Q: A phenylalanine sits in a loop near the end of this target, a bacterial glutaredoxin domain-containing protein. How do replacements in a 93-residue minibinder fare against it?

Target: MAIIVYSKPACVYCEKAKALLTRLGYEYTVKVVSKDLSLEELFKELGKQVRTIPQIVIDSKHIGGYNELVEYFINKGKINFKGEKID

Starting binder: SHLSKKEKMALYKKKANSFIAQLKKYPKSKKAQKLIKLTKSMIDVIDEVDPDEEELKPYDLFGKGHGGGEMAFFRYFTRRLRRKTIKLIKELQ

Backbone model:
């Protein structure tokens, strides 16, 4: 599973997204807007413009932000709404 | 008139509890037991949210993160849980 987290400095939901992925045992690449890539490069990599950070890509699919990442794992049956692992 | 953030959260919790009540009518169903557990976990999150947290501007890529998304999240997942509940009850009837 290839995961990219597009982040920015001082971003609460960026830290929440990374913490969720780490807790579930996934590795991910962090790309920081204005440090690792420009805003224009972000839009090109996503294939569309976005207005919020973070943005998450899983296996080349743009999932969305933190809430969509949580939904992704809930729908996969990996976590509940508290973020607890489900076996 | 219009509901406050706190009143909306109470409404979502009330709806989630109604889904649980309906599912409890099928105590032998493992699927109903699982959906009850999932729905209770959302109630737990609703109880933990601070309704006084400042709402973030959703269109500022370089400002604060998207803090106002919890209300959209609760609205979305309350609807998804309702749909799951209705579908499962139809299967169990």
């Amino acid at each position: 599973m290839a995961i990219i987290v597009y982040s920015k400095p001082a971003c609460v939901y960026c830290e929440k997204a990374k913490a969720l992925l780490t807790r579930l045992g996934y590795e991910y690449t962090v790309k920081v807007v204005s440090k690792d890539l420009s805003l224009e490069e972000l839009f090109k990599e996503l294939g569309k413009q976005v207005r919020t950070i973070p943005q998450i890509v899983i296996d080349s699919k743009h999932i969305g932000g933190y809430n969509e990442l949580v939904e992704y794992f809930i729908n996969k049956g990996k976590i509940n709404f508290k973020g607890e692992k489900i076996d | 008139s219009h509901l406050s953030k706190k009143e909306k959260m109470a409404l979502y919790k009330k709806k989630a509890n109604s889904f649980i009540a309906q599912l409890k009518k099928y105590p032998k169903s493992k699927k109903a037991q699982k959906l009850i557990k999932l729905t209770k976990s959302m109630i737990d999150v609703i109880d933990e949210v601070d309704p006084d947290e400042e709402e973030l501007k959703p269109y500022d890529l370089f400002g604060k993160g998207h803090g106002g998304g919890e209300m959209a999240f609760f609205r979305y997942f309350t609807r998804r849980l309702r749909r799951k509940t209705i579908k499962l009850i139809k299967e169990l009837q």

A: Every structure and binding effect here is computed, not measured. Each variant is compared with the parent sequence, the best design so far.

Q: What happens with F73D, Y76N and F77I in binder helix 3?

A: Binder Phe73 and Phe77 rest against target Phe81; Phe77 also touches target Glu71, to which binder Tyr76 hydrogen-bonds. Predicted binding is much weaker, with no reliable pose. Removing aromatic packing may be responsible, though the replacements' effects cannot be separated.

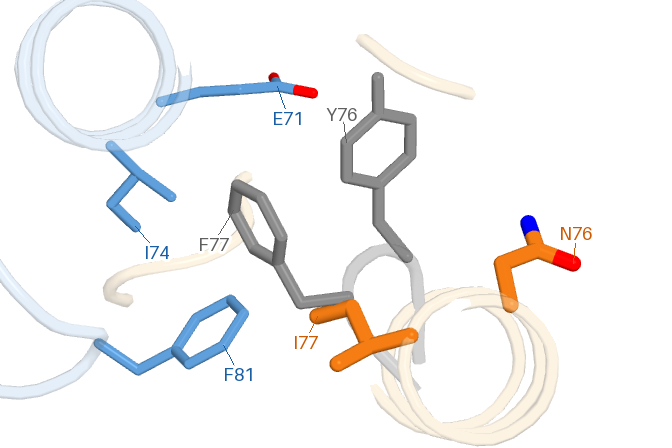
F77I and Y76N near target Glu71, Ile74 and Phe81, with old side chains gray, new ones orange and target residues blue. Here and below, any dashes link polar atoms that lie close in one sampled model; the text counts only contacts that most of the models share.

Q: And L61E?

A: Leu61, in a binder loop, has no consistent target contact. Glutamate is expected to hurt, and the binder's placement becomes uncertain. The parent's contacts do not explain why.

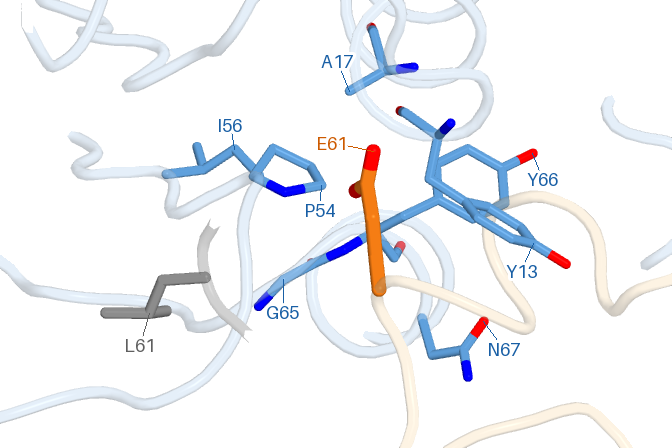
L61E, overlaid on the parent's pose, near target Tyr13, Tyr66 and Asn67.

Q: What about M42E, V45W and F77I?

A: All three original residues touch target Phe81, the first two from helix 2; binder Val45 also reaches target Lys82. The combination is predicted to be very harmful and gives no dependable pose. Charge and altered bulk probably disrupt a nonpolar cluster.

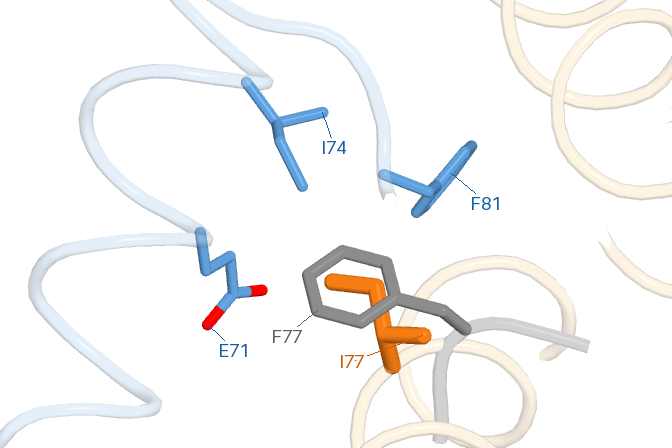
F77I beside target Glu71, Ile74 and Phe81.

Q: How does F73Y fare?

A: This adds a hydroxyl to a binder ring lying against target Phe81. Predicted binding is weaker, and the new contacts are unresolved. A polar tip may fit poorly here.

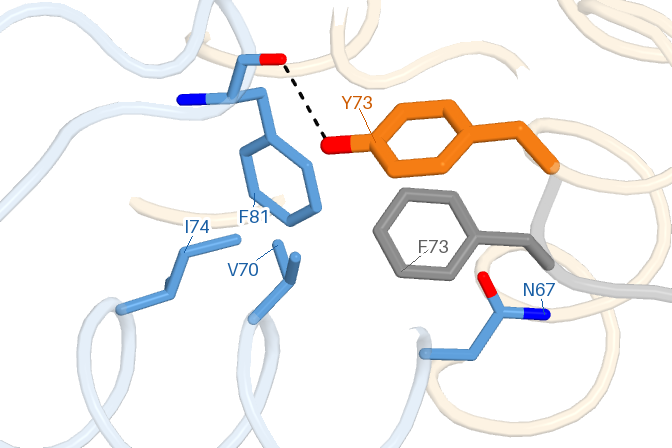
F73Y among target Asn67, Val70, Ile74 and Phe81.

Q: And F73I?

A: The same ring gives way to a branched aliphatic side chain. That is expected to hurt too, leaving the pose uncertain. Together with tyrosine, it suggests that both phenylalanine's shape and its nonpolar character matter.

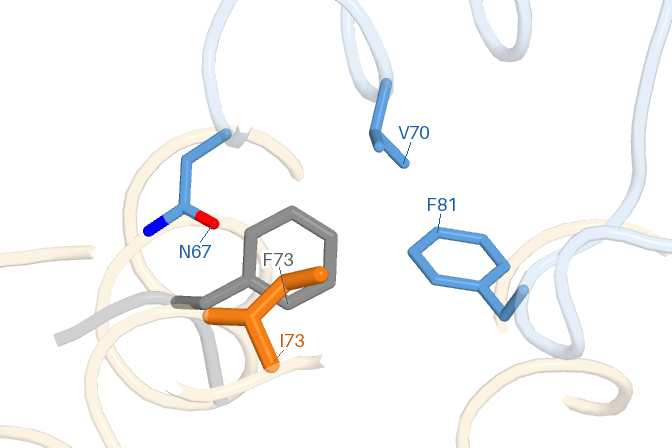
F73I near target Asn67, Val70 and Phe81.

Q: What does S41V do?

A: Ser41, in binder helix 2, touches target Asn80 and Lys82 and hydrogen-bonds to the backbone of target Phe81. Predicted binding is much weaker, without a trustworthy pose. Valine is bulkier and lacks a hydroxyl, so it likely forfeits that bond.

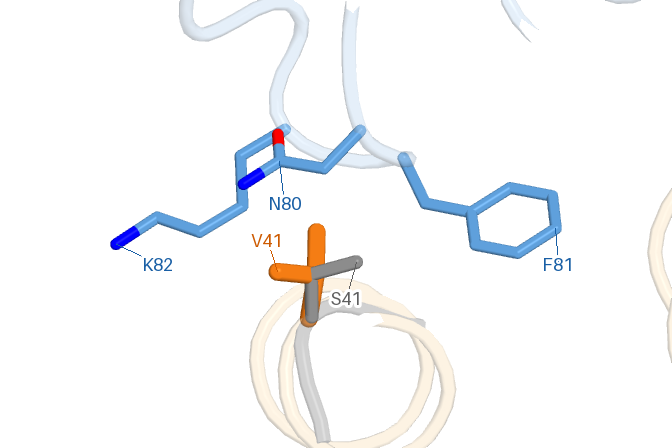
S41V, overlaid on the parent's pose, beside target Asn80, Phe81 and Lys82.

Q: What about P58A?

A: This binder loop proline has no steady partner on the target. Alanine is predicted to be harmful, and no clear pose emerges. Contacts offer no explanation, though proline may restrain the loop.

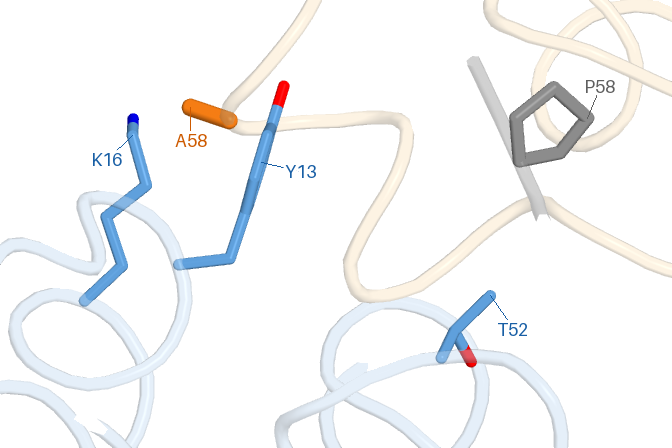
P58A, overlaid on the parent's pose, near target Tyr13, Lys16 and Thr52.

Q: And L38A, P58L and L81H together?

A: Besides the proline, these replace binder Leu38, which touches target Asn80 and Phe81, and binder Leu81, which also meets that ring. They are expected to hurt greatly, and the variant cannot be placed reliably. Lost nonpolar packing or a looser loop could contribute.

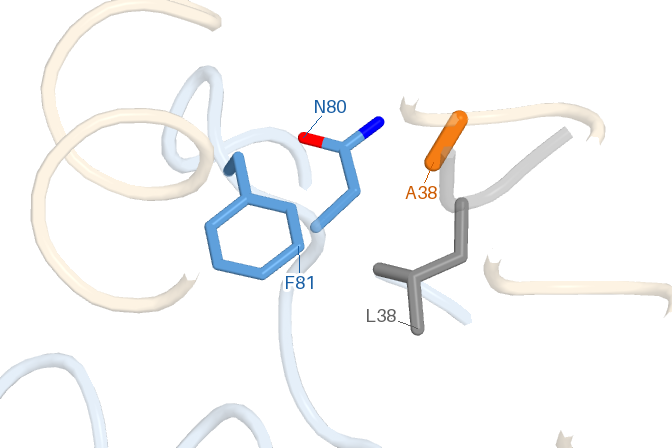
L38A, overlaid on the parent's pose, beside target Asn80 and Phe81.

Q: How about D44Y?

A: Asp44, in binder helix 2, lies against target Lys82. With tyrosine, predicted binding is much weaker and the arrangement uncertain. A small acid plausibly suits the lysine better than a large neutral ring does.

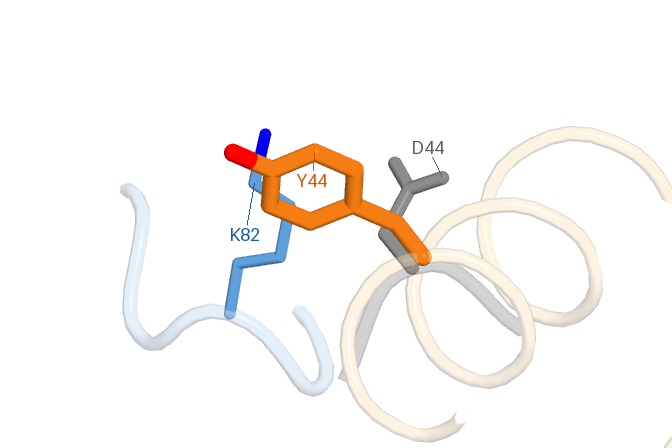
D44Y, overlaid on the parent's pose, beside target Lys82.

Q: What happens with Y76R?

A: Binder Tyr76 hydrogen-bonds to target Glu71. With arginine, predicted binding is stronger, and this variant becomes the parent sequence. Arg76 forms salt bridges with target Glu68 and Glu71, so charge pairing is a likely reason. The pose also shifts: binder Leu56 now meets target Val12 and Tyr13, its backbone hydrogen-bonding to the latter, while binder Ser41 leaves target Lys82.

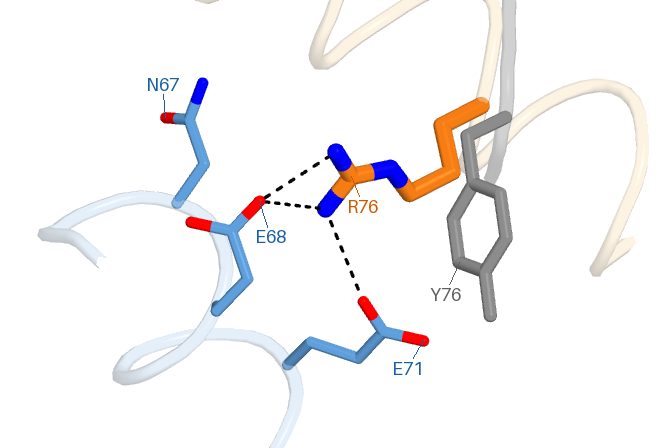
Y76R near target Asn67, Glu68 and Glu71.

Q: And S41K, M42H and L61I?

A: Binder Ser41 and Met42 engage target Phe81. In this parent, binder Leu61 nestles against target Leu39 and Val50 through Ile53, sharing a backbone hydrogen bond with target Arg51. The set is predicted to be very harmful, with no credible pose. It may disturb both patches, but no single replacement can be blamed.

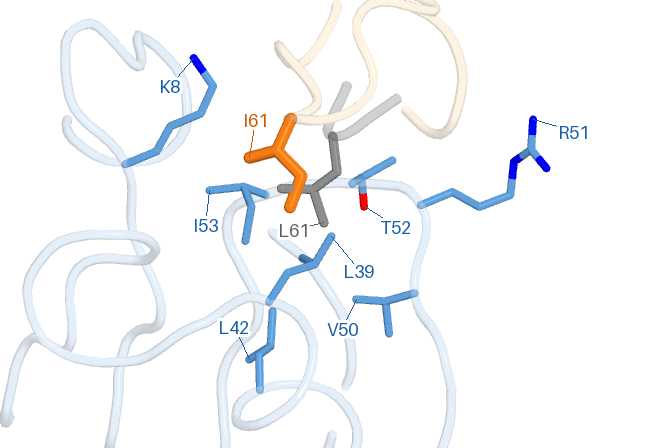
L61I among target Leu39, Val50, Arg51, Thr52 and Ile53.

Q: What about R76M, F77I and R80Y?

A: Binder Arg76 pairs with target Glu68 and Glu71, binder Arg80 with the latter, and binder Phe77 touches target Glu71, Ile74 and Phe81. The combination is expected to help greatly and is carried forward. Met76 lies against target Asn67 and Glu71, Ile77 against target Phe81, and Tyr80 against target Ile74 and Phe81. Binder Glu48 gains a salt bridge to target Lys82, while binder Met42 and Leu61 lose touch with target Phe81 and Thr52, respectively. The new contacts may together outweigh the lost ones.

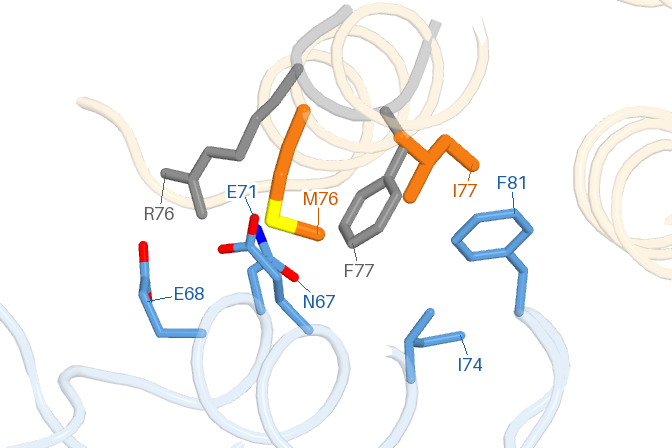
R76M and F77I near target Asn67, Glu68, Glu71, Ile74 and Phe81.

Q: How do M42L, L56E and M76Y fare?

A: Binder Met42 only grazes target Phe81, binder Leu56 covers target Val12 and Tyr13, and binder Met76 meets target Asn67 and Glu71. Predicted binding is much weaker. Yet Leu42 reaches target Phe81, Glu56 forms a salt bridge with target Lys16, and Tyr76 hydrogen-bonds to target Glu71. The losses may matter more: Leu56's packing disappears, as do backbone hydrogen bonds from binder Gly68 and Gly69 to target Asn67.

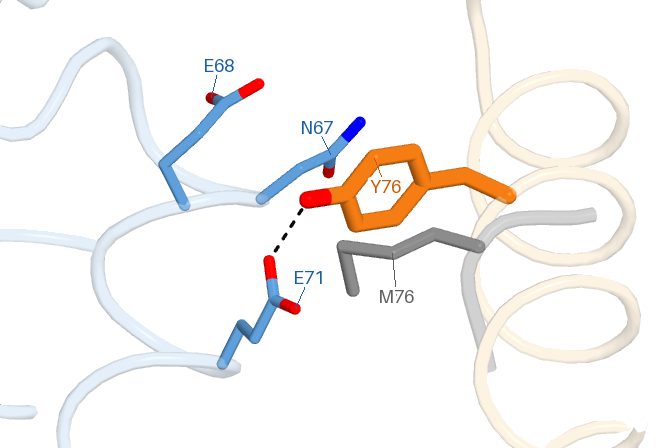
M76Y beside target Asn67, Glu68 and Glu71.

Q: And E54P, I77N and Y80R?

A: Binder loop residue Glu54 has no regular target contact, binder Ile77 touches target Phe81, and binder Tyr80 touches target Ile74 and Phe81. The set is predicted to be helpful, giving a new parent sequence. Asn77 hydrogen-bonds to target Glu71 while still touching Phe81, and binder Arg80 regains its salt bridge. Binder Met42 returns to target Phe81, and binder Met76 loses its contacts. Polar pairing with Glu71 may explain the gain, as may a stiffer loop.

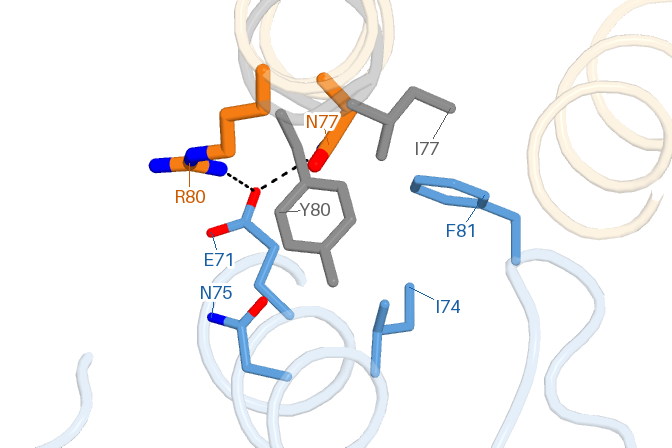
Y80R and I77N near target Glu71, Ile74, Asn75 and Phe81.

Q: What does L81A do?

A: Binder Leu81 leans on target Phe81. Alanine is predicted to be harmless, ranking about the same, so the parent stays. The contact vanishes, which suggests it is dispensable here.

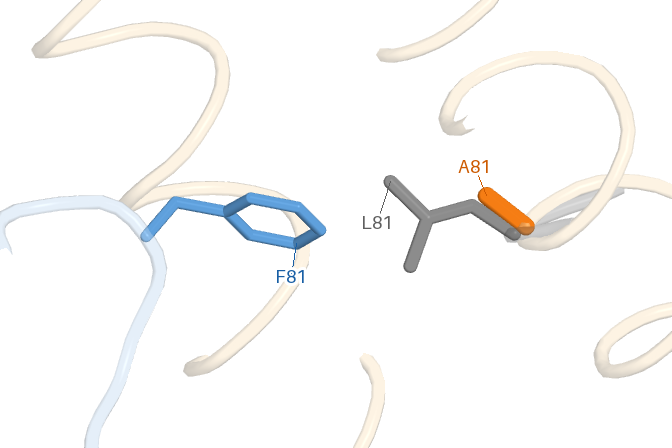
L81A beside target Phe81.

Q: What about D44A, E70S and N77D?

A: Binder Asp44 touches target Lys82, the backbone of binder Glu70 hydrogen-bonds to target Tyr13, and binder Asn77 bonds to target Glu71. These replacements are expected to hurt greatly. Ala44 scarcely reaches the lysine, Ser70 has no steady contact, and Asp77 sits near Glu71, probably repelling it. The pose shifts, costing the binder loop contacts with target Tyr13 and Lys8. Any of the three could contribute.

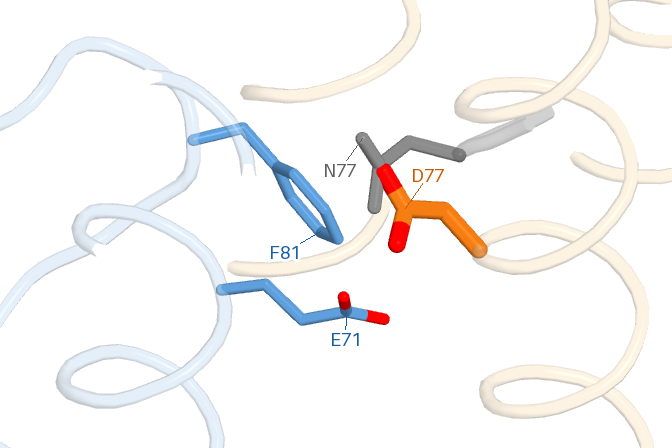
N77D near target Glu71 and Phe81.

Q: Which design ranks best overall?

A: The one carrying E54P, Y76M and F77N relative to the start, with binder Arg80 restored. Its predicted binding is much stronger than the start's, and its interface is modelled confidently.

Its sequence: SHLSKKEKMALYKKKANSFIAQLKKYPKSKKAQKLIKLTKSMIDVIDEVDPDEPELKPYDLFGKGHGGGEMAFFRMNTRRLRRKTIKLIKELQ

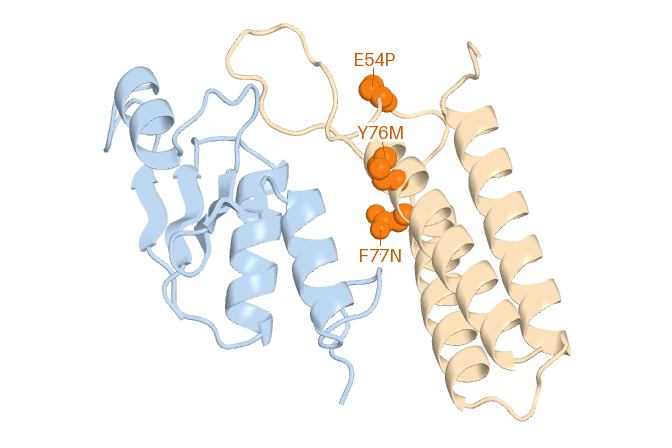
The final complex, with the target pale blue, the binder pale orange and side chains differing from the start as orange spheres.

Q: What does this target want from a binder?

A: The predictions favor surrounding target Phe81 with nonpolar side chains: binder Leu38, Met42, Val45 and Phe73, where neither tyrosine nor isoleucine substitutes well. Binder Leu81 appears optional. Nearby, they favor a small hydrogen-bonding serine at binder position 41 and aspartate at 44, facing target Lys82. Target Glu71 suits hydrogen-bond donors or positive charge, as at binder Asn77 and Arg80.

In the best model, binder Leu56, Pro58, Tyr59 and Leu61 add packing and backbone hydrogen bonds around target Tyr13 and Val50 through Ile53, while binder Gly68 and Gly69 hold target Asn67. The predictions disfavor glutamate at binder position 61 and losing the proline at 58. Acids at binder positions 42, 56, 73 and 77 also look risky, although that evidence comes only from combined replacements.